# Fitting a helical minibinder to a flagellar rod protein domain

A protein surface that mixes oily and charged side chains poses a chemical problem. A partner must cover the hydrophobic patches, yet any polar group that it cuts off from water needs a hydrogen bond or an opposite charge in return. The target here, a bacterial flagellar basal body rod protein N-terminal domain-containing protein, presents such a surface along its helices. The binder is a 74-residue miniprotein that lays two helices against it.

Target sequence: MSSMLLSSLKAHEIMQDNASSNIANMNTPGYRALRTSFTLSLDGSVDVTTIRSDDPAPLEMEGTVQSSVDPAREFVDMIRARSGFEAVLNAISTREKMLDSLMDVLDRE

Starting binder sequence: MKKKLIKKAEKLADRFEKLMEAIIEALKENAKEPPDSPEDKELLAEIAKLVKKDAAEFRKKIAEFKKFLKKFNN

Co-folded model of the target and the binder:
């Protein structure tokens, strides 16, 4: 019934979770940042694909390679995840208000 | 039916808020360690300030969401 809205909330939470993991590992040598990608399924739900970054790092040697995490990029992703999460919460609120108003009308008849 | 959606959305919102708190803590810990450059230290401190501000705004939104939808939990 509301699986599309919940899948969208979960998708934005996963994006934030990946950003959290990246920040936690920004000083981990050899760490490859998690990247999040959204696609729509045929039923309208949001599918999430998480992959490791394949970016050529400026530091290439194992053991001397810094993390591939860019904190500024992670901040942008955090804002996108938070903003999208809020938009879905607003959609849920609007849906519930509309259904409640409709049910009030039907019950009075 | 609508209580189930609301309860699940509230749980996800609480988890999202805790992730933001975890990010703030991770940024604080990373800013304490020897910075490779003064530029990196300044950047991490600025990002931590911005995340704290963003988290405060998110908490207000979640409180409004919970308050608005409490009547659907009855």
């Amino acid at each position: 019934m509301s699986s599309m809205l919940l899948s969208s909330l979960k998708a934005h939470e996963i994006m934030q979770d990946n950003a959290s993991s990246n920040i936690a590992n920004m000083n981990t040598p050899g760490y490859r940042a998690l990247r999040t990608s959204f696609t729509l399924s045929l039923d309208g739900s949001v599918d999430v694909t998480t992959i490791r970054s394949d970016d050529p790092a400026p530091l290439e040697m194992e053991g001397t390679v810094q993390s591939s995490v860019d904190p500024a990029r992670e901040f942008v992703d955090m804002i996108r995840a938070r903003s999208g999460f809020e938009a879905v919460l607003n959609a849920i609120s609007t849906r519930e208000k509309m259904l409640d108003s409709l049910m009030d009308v039907l019950d009075r008849e | 039916m609508k209580k189930k959606l609301i309860k699940k959305a509230e749980k996800l919102a609480d988890r999202f808020e805790k992730l933001m708190e975890a990010i703030i803590e991770a940024l604080k810990e990373n800013a304490k360690e020897p910075p490779d450059s003064p530029e990196d230290k300044e950047l991490l401190a600025e990002i931590a300030k911005l995340v704290k501000k963003d988290a405060a705004e998110f908490r207000k939104k979640i409180a409004e969401f919970k308050k608005f939808l409490k009547k659907f939990n009855n």

All structures and binding outcomes described here are computational estimates, and none has been measured. Every edit is made in the binder, and each mutant is compared with the reference, meaning the best design up to that point.

## 1. Mutant p.Phe72Tyr

The edit p.Phe72Tyr is predicted to be neutral. Binder Phe72, near the end of helix 2, rests against target Glu96 and Asp100. Tyrosine keeps the contact with Asp100 but not with Glu96, and its added hydroxyl brings no evident advantage beside these acidic groups. The starting design remains the reference.

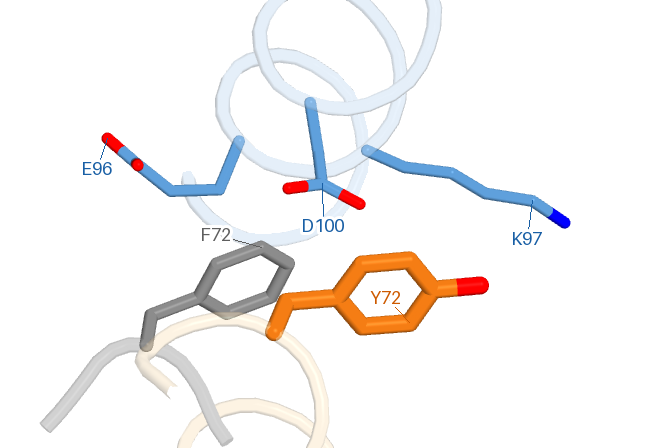
The edit p.Phe72Tyr, with the old side chain in gray, the new one in orange, and target Glu96, Lys97 and Asp100 in blue. The close-ups each come from a single predicted structure, whose polar contacts are dashed; some don't hold up in repeat predictions, and the text doesn't count them.

## 2. Mutant p.Asn30Thr, p.Asp54Glu, p.Lys61Glu

Together, p.Asn30Thr, p.Asp54Glu and p.Lys61Glu are strongly disfavored by the calculation. In the reference, binder Asn30 in helix 1 hydrogen-bonds to target Asn27 and the backbone of target Ile23. On helix 2, binder Asp54 forms a salt bridge with target Arg82, while binder Lys61 lies against target Glu86 and hydrogen-bonds to target Asn90.

The mutant cannot be placed reliably on the target, so its contacts are unknown. Repulsion between the new Glu61 and target Glu86 is plausible, but no single edit can be blamed. None is kept.

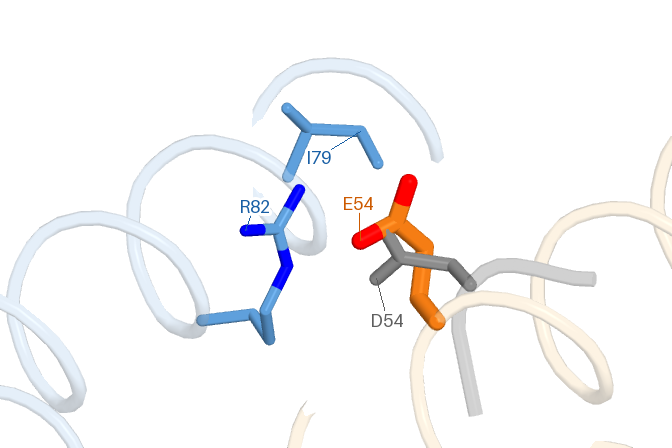
The edit p.Asp54Glu beside target Ile79 and Arg82, with the mutant laid onto the earlier design's pose.

## 3. Mutant p.Lys2Asp, p.Ile47Leu, p.Asp54Gln

The combination of p.Lys2Asp, p.Ile47Leu and p.Asp54Gln is predicted to be beneficial. In the binder's N-terminal loop, Lys2 has no stable target contact, whereas Asp2 grazes target Ser2, Arg95 and Glu96. In helix 2, Leu47 covers target Pro71 and Phe75, as isoleucine does. Gln54 exchanges the salt bridge to target Arg82 for a hydrogen bond and leans on target Phe75 instead of Ile79.

A longer, uncharged amide may suit this boundary between an aromatic ring and a charge, although the contributions of the edits cannot be separated. All three are carried forward in the new reference.

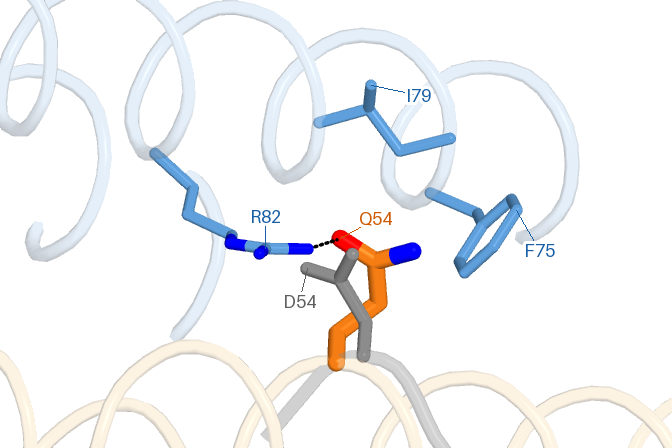
The edit p.Asp54Gln with target Phe75, Ile79 and Arg82.

## 4. Mutant p.Met1Lys

The calculation disfavors p.Met1Lys. Binder Met1, at the start of the N-terminal loop, only brushes target Glu96, while Lys1 makes a backbone hydrogen bond to it. These contacts do not explain the loss, and they show that an added hydrogen bond need not improve a design. Methionine stays.

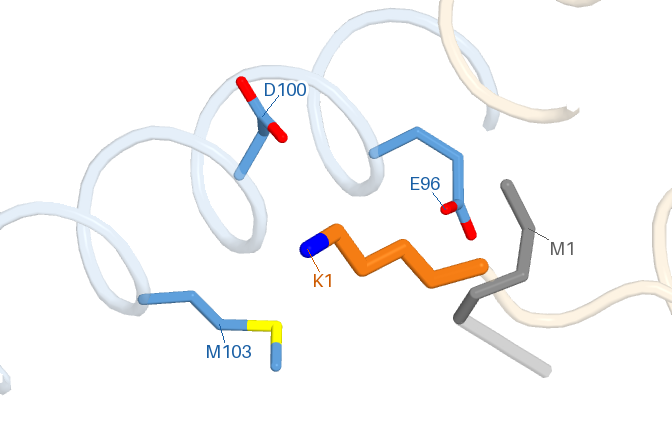
The edit p.Met1Lys near target Glu96, Asp100 and Met103.

## 5. Mutant p.Ile23Asp

On its own, p.Ile23Asp is predicted to be advantageous. Binder Ile23, in helix 1, sits against target Ser20 and Met78. Aspartate preserves that packing and adds hydrogen bonds to target Gln16 and Ser20. Elsewhere, binder Asp2 gains a backbone hydrogen bond to target Glu96, binder Leu12 reaches target Glu13, and binder Leu19 trades target Glu13 for Ser20.

The likely lesson is that this patch offers polar partners that a hydrocarbon side chain cannot satisfy. This mutant becomes the reference.

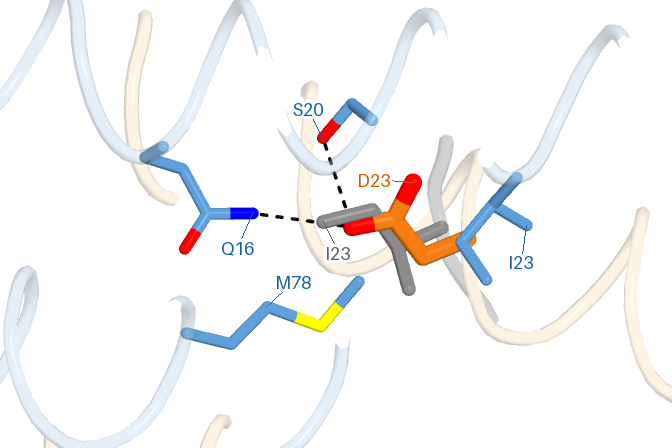
The binder edit p.Ile23Asp with target Gln16, Ser20, Ile23 and Met78.

## 6. Mutant p.Leu19Glu

The edit p.Leu19Glu is predicted to be tolerated, without benefit. Binder Leu19 in helix 1 touches target Gln16, Asp17 and Ser20. Glutamate retains the first two but brings its negative charge close to target Glu13 and Asp17. Water may screen that repulsion, or new contacts elsewhere, such as binder Pro35 with target Asn27, may offset it. The reference keeps leucine.

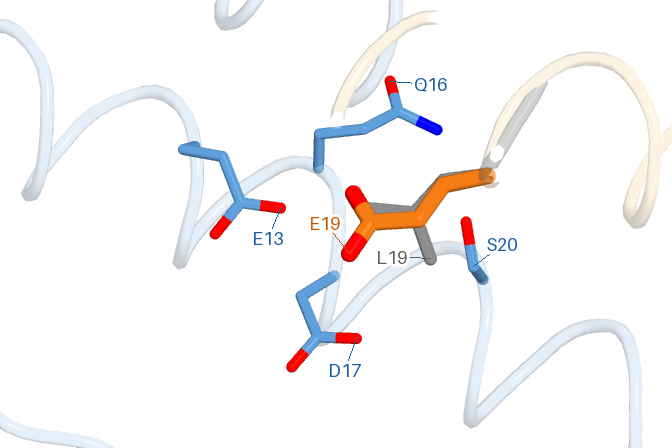
The edit p.Leu19Glu among target Glu13, Gln16, Asp17 and Ser20.

## 7. Mutant p.Met20Tyr, p.Asp23Leu, p.Lys61Glu

A mutant carrying p.Met20Tyr, p.Asp23Leu and p.Lys61Glu is predicted to be severely damaging. No dependable binding arrangement emerges, so any explanation rests on the reference. There, binder Met20 in helix 1 lightly touches target Gln16 and Arg82, and tyrosine would add bulk. Leu23 could not reproduce the aspartate's hydrogen bonds to target Gln16 and Ser20, and Glu61 would face target Glu86.

The charge reversal at position 61 is shared with mutant 2, which raises suspicion without isolating its effect. The set is discarded.

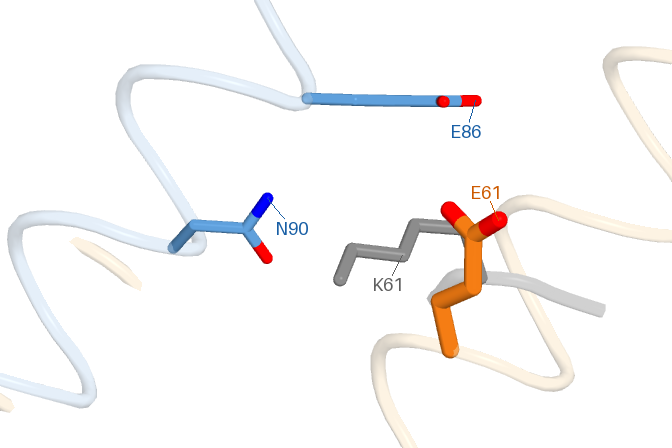
The edit p.Lys61Glu near target Glu86 and Asn90, with the mutant superimposed on the earlier design's pose.

## 8. Mutant p.Leu69Met

For p.Leu69Met, the predicted effect is neutral. Binder Leu69 in helix 2 has no consistent partner on the target, whereas the longer, more flexible methionine reaches target Ile92, Ser93 and Glu96. The extra packing may only repay the cost of ordering that side chain. The edit is not adopted.

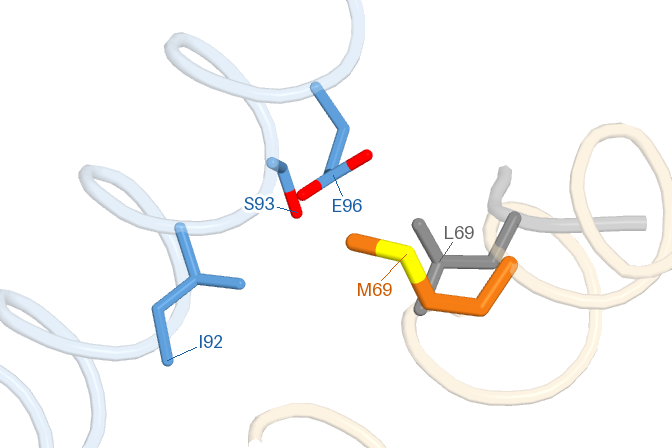
The edit p.Leu69Met with target Ile92, Ser93 and Glu96.

## 9. Mutant p.Leu5Tyr, p.Leu27Ile, p.Leu69Lys

The calculation heavily disfavors p.Leu5Tyr combined with p.Leu27Ile and p.Leu69Lys. Binder Leu5 in helix 1 nestles among target Ser2, Leu5, Leu6 and Ile92. Tyrosine loses target Leu5 while gaining hydrogen bonds to target Arg95 and Glu96. Farther along the helix, Ile27 keeps leucine's contact with target Ile23 but loses Met26. Lys69, like the leucine it replaces, makes no lasting contact.

Binder Asp2 also loses its backbone hydrogen bond to target Glu96. Poorer hydrophobic fit may outweigh the new polar bonds, though the responsible edit is unknown. The reference stands.

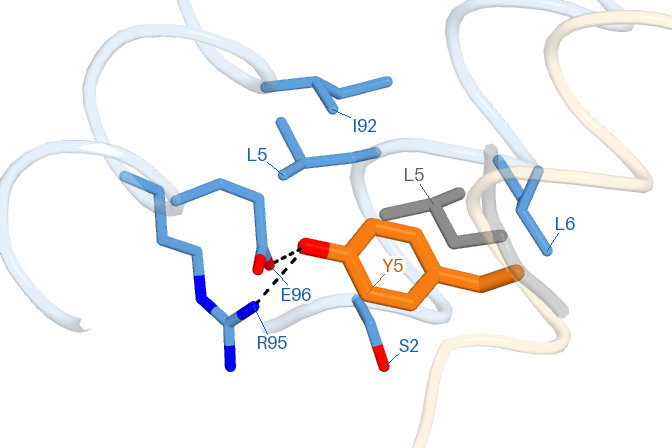
The binder edit p.Leu5Tyr with target Ser2, Leu5, Leu6, Ile92, Arg95 and Glu96.

## 10. Mutant p.Met1Arg, p.Leu50Trp, p.Phe68Thr

Jointly, p.Met1Arg, p.Leu50Trp and p.Phe68Thr are predicted to be deleterious. Binder Met1 lies against target Glu96 in the current reference, but Arg1 meets target Leu99 instead. In helix 2, Trp50 keeps leucine's contact with target Phe75 and adds Ile79. The small Thr68 only skims target Ser93, which phenylalanine covers.

Binder Leu44 and Leu47 both lose target Pro71, and binder Asp2 loses its backbone hydrogen bond. These changes suggest a shift in how the binder sits, with no single edit clearly at fault. None is retained.

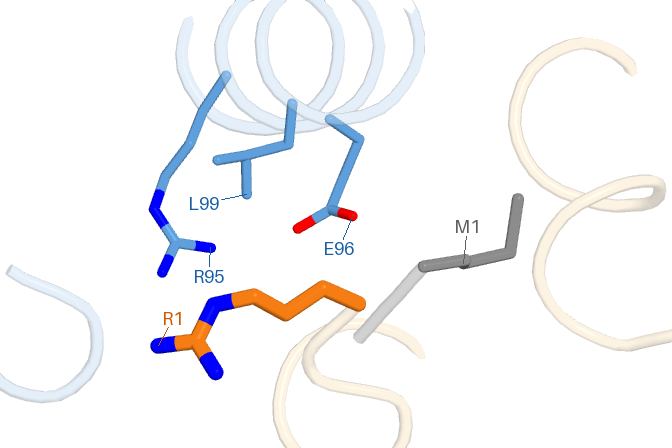
The edit p.Met1Arg near target Arg95, Glu96 and Leu99.

## 11. Mutant p.Lys8Arg

The edit p.Lys8Arg is neither favored nor disfavored by the calculation. At this helix 1 position, both side chains lie against target Leu6. Each offers a hydrocarbon stem with a positive tip, which probably makes them interchangeable here. Lysine remains in the reference.

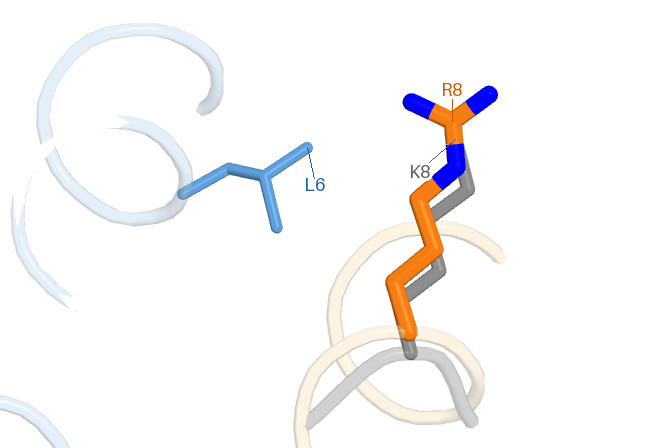
The edit p.Lys8Arg beside target Leu6.

## 12. Mutant p.Phe16Leu

The binder is predicted to tolerate p.Phe16Leu, with no gain. Its Phe16, midway along helix 1, spans target Glu13, Gln16, Ala81, Arg82 and Phe85. Leucine no longer reaches Ala81 or Arg82 but preserves the rest. A smaller hydrophobic group therefore seems sufficient, even at this central position. The reference is unchanged.

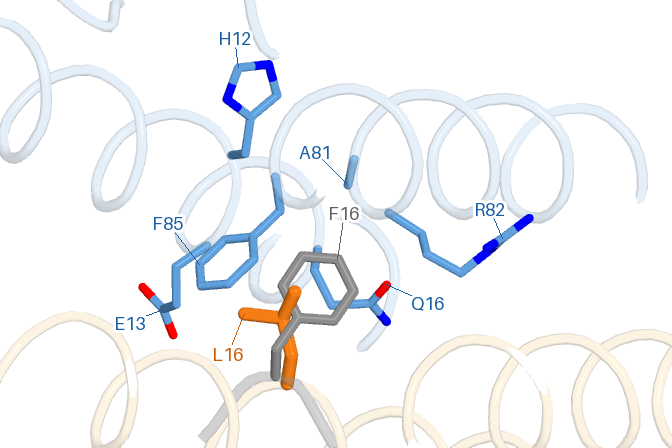
The edit p.Phe16Leu with target His12, Glu13, Gln16, Ala81, Arg82 and Phe85.

## 13. Mutant p.Arg59Lys

A neutral outcome is predicted for p.Arg59Lys. Neither side chain at this helix 2 position engages the target persistently, and the positive charge is conserved, so the interface presumably has little to respond to. Arginine is kept.

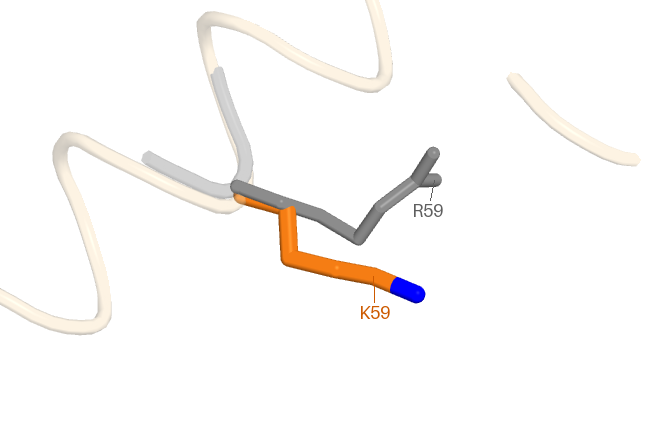
The edit p.Arg59Lys, with no target residue close enough to be drawn.

## 14. Mutant p.Met1Lys, p.Leu19Asn, p.Phe58Ala

Combining p.Met1Lys, p.Leu19Asn and p.Phe58Ala is predicted to be highly deleterious. Binder Phe58 in helix 2 covers target Arg82, Phe85 and Glu86, whereas alanine reaches only Arg82. Binder Asn19 replaces leucine's packing with a hydrogen bond to target Asp17. In the binder's loop, Lys1 loses methionine's contact with target Glu96, and Asp2 loses its bond to the same residue.

Removing the ring from target Phe85 is a plausible cost. However, p.Met1Lys is disfavored alone in mutant 4, and the share of each edit here is unresolved. All three are dropped.

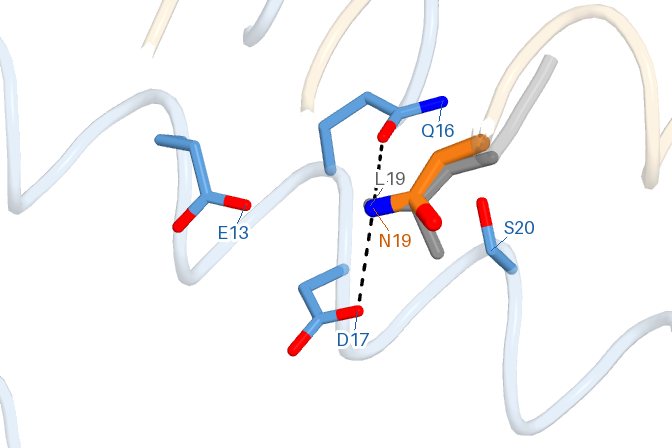
The edit p.Leu19Asn among target Glu13, Gln16, Asp17 and Ser20.

## 15. Mutant p.Lys8Asn

The edit p.Lys8Asn is predicted to be neutral. Although shorter and uncharged, asparagine touches target Leu6 as lysine does. Taken with mutant 11, this suggests that binder position 8 depends little on length or positive charge. The edit is not carried forward.

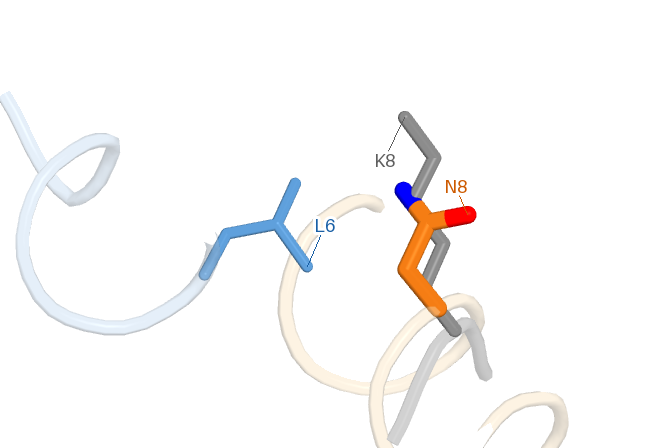
The edit p.Lys8Asn beside target Leu6.

## 16. Mutant p.Asp2Trp, p.Leu47Lys, p.Leu50Ile

The set p.Asp2Trp, p.Leu47Lys and p.Leu50Ile is sharply disfavored by the calculation. In the reference, the backbone of binder Asp2 hydrogen-bonds to target Glu96. Binder Leu47 and Leu50 both lie on target Phe75, and Leu47 also meets target Pro71.

The mutant's placement is too uncertain to assign contacts. A lysine charge on that hydrophobic patch could be costly, but so could a bulky tryptophan in the loop or a beta-branched isoleucine in the helix. The reference is retained.

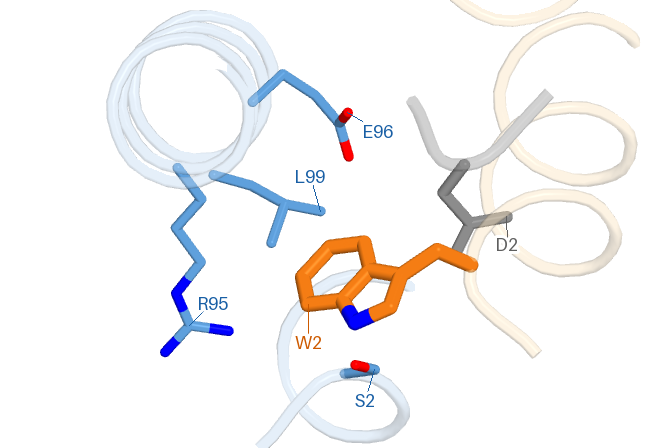
The edit p.Asp2Trp with target Ser2, Arg95, Glu96 and Leu99.

## 17. Mutant p.Leu12Phe, p.Asn30Tyr, p.Leu44Glu

Made together, p.Leu12Phe, p.Asn30Tyr and p.Leu44Glu are predicted to be very damaging. In binder helix 1, Phe12 keeps target Leu9, Lys10 and Phe85 but exchanges Glu13 for Leu6. Tyr30 gives up asparagine's hydrogen bond to target Asn27 and extends to target Pro71 and Phe75. In helix 2, Glu44 loses leucine's contact with target Met26 and approaches the like charge of target Asp70.

Binder Leu27 also moves from target Ile23 to Phe75. Crowding and repulsion may both contribute, and a new salt bridge between binder Asp23 and target Arg82 does not rescue the mutant. It is set aside.

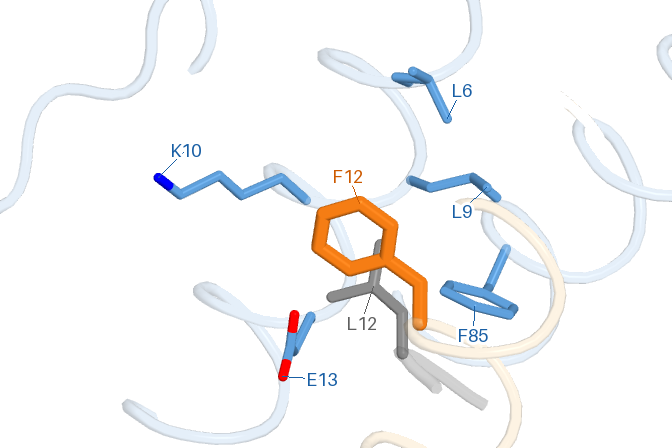
The edit p.Leu12Phe with target Leu6, Leu9, Lys10, Glu13 and Phe85.

## 18. Mutant p.Glu57Lys

The charge reversal p.Glu57Lys is predicted to be tolerated, with no advantage. Binder Glu57 in helix 2 makes only glancing contact with target Arg82 and Glu86. Lysine puts a positive charge near Arg82, but at the rim of the interface water probably softens the repulsion. The reference keeps glutamate.

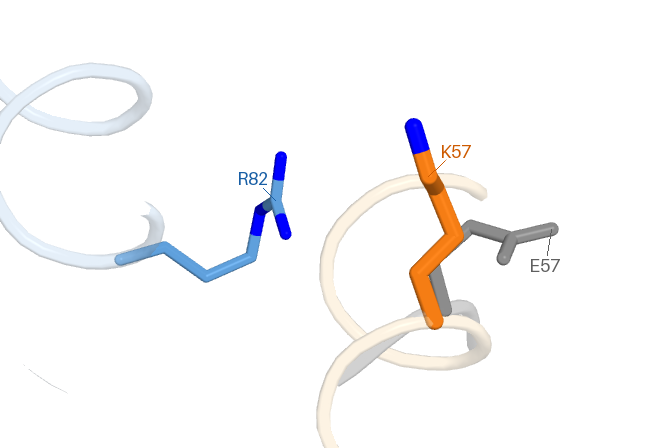
The edit p.Glu57Lys near target Arg82.

## The resulting design

The best design overall is mutant 5, which carries p.Lys2Asp, p.Ile23Asp, p.Ile47Leu and p.Asp54Gln. The calculation strongly favors it over the starting binder, and its interface is predicted with confidence.

Final binder sequence: MDKKLIKKAEKLADRFEKLMEADIEALKENAKEPPDSPEDKELLAELAKLVKKQAAEFRKKIAEFKKFLKKFNN

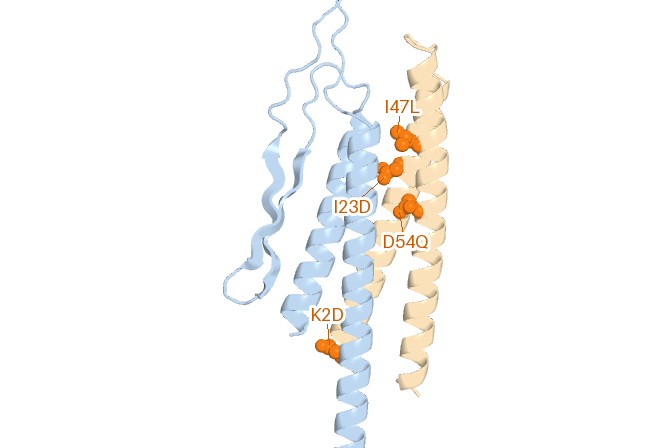
The whole final complex, with the target in pale blue, the binder in pale orange, and side chains that differ from the start as orange spheres.

## What this target wants from a binder

The predictions favor hydrophobic coverage along both binder helices. At one end, binder Leu5 and Phe65 meet the patch formed by target Leu5, Leu6, Leu89 and Ile92. In the middle, binder Leu12, Phe16 and Phe58 surround target Phe85, and leucine also serves at position 16. At the other end, binder Leu27, Leu44, Leu47, Leu50 and Val51 cover target Ile23, Met26, Pro71 and Phe75.

Between these patches, the calculation favors polar side chains with specific partners. The clearest case is binder Asp23, which hydrogen-bonds to target Gln16 and Ser20. Binder Gln54 at target Arg82, Asn30 at target Asn27 and Lys61 at target Glu86 and Asn90 fit the same pattern, although their support comes from combined edits. Binder positions 8, 57, 59 and 72 accept the replacements tried, as do position 19 for glutamate and position 69 for methionine, all without predicted gain.

The predictions argue directly against lysine at binder position 1. With less certainty about the individual edits, they also argue against glutamate at 61, the tested charges at 44 and 47, small side chains at 58 and 68, and aromatic bulk at 5, 12 and 30. They favor a new hydrogen bond most clearly where the side chain that makes it also preserves the existing packing.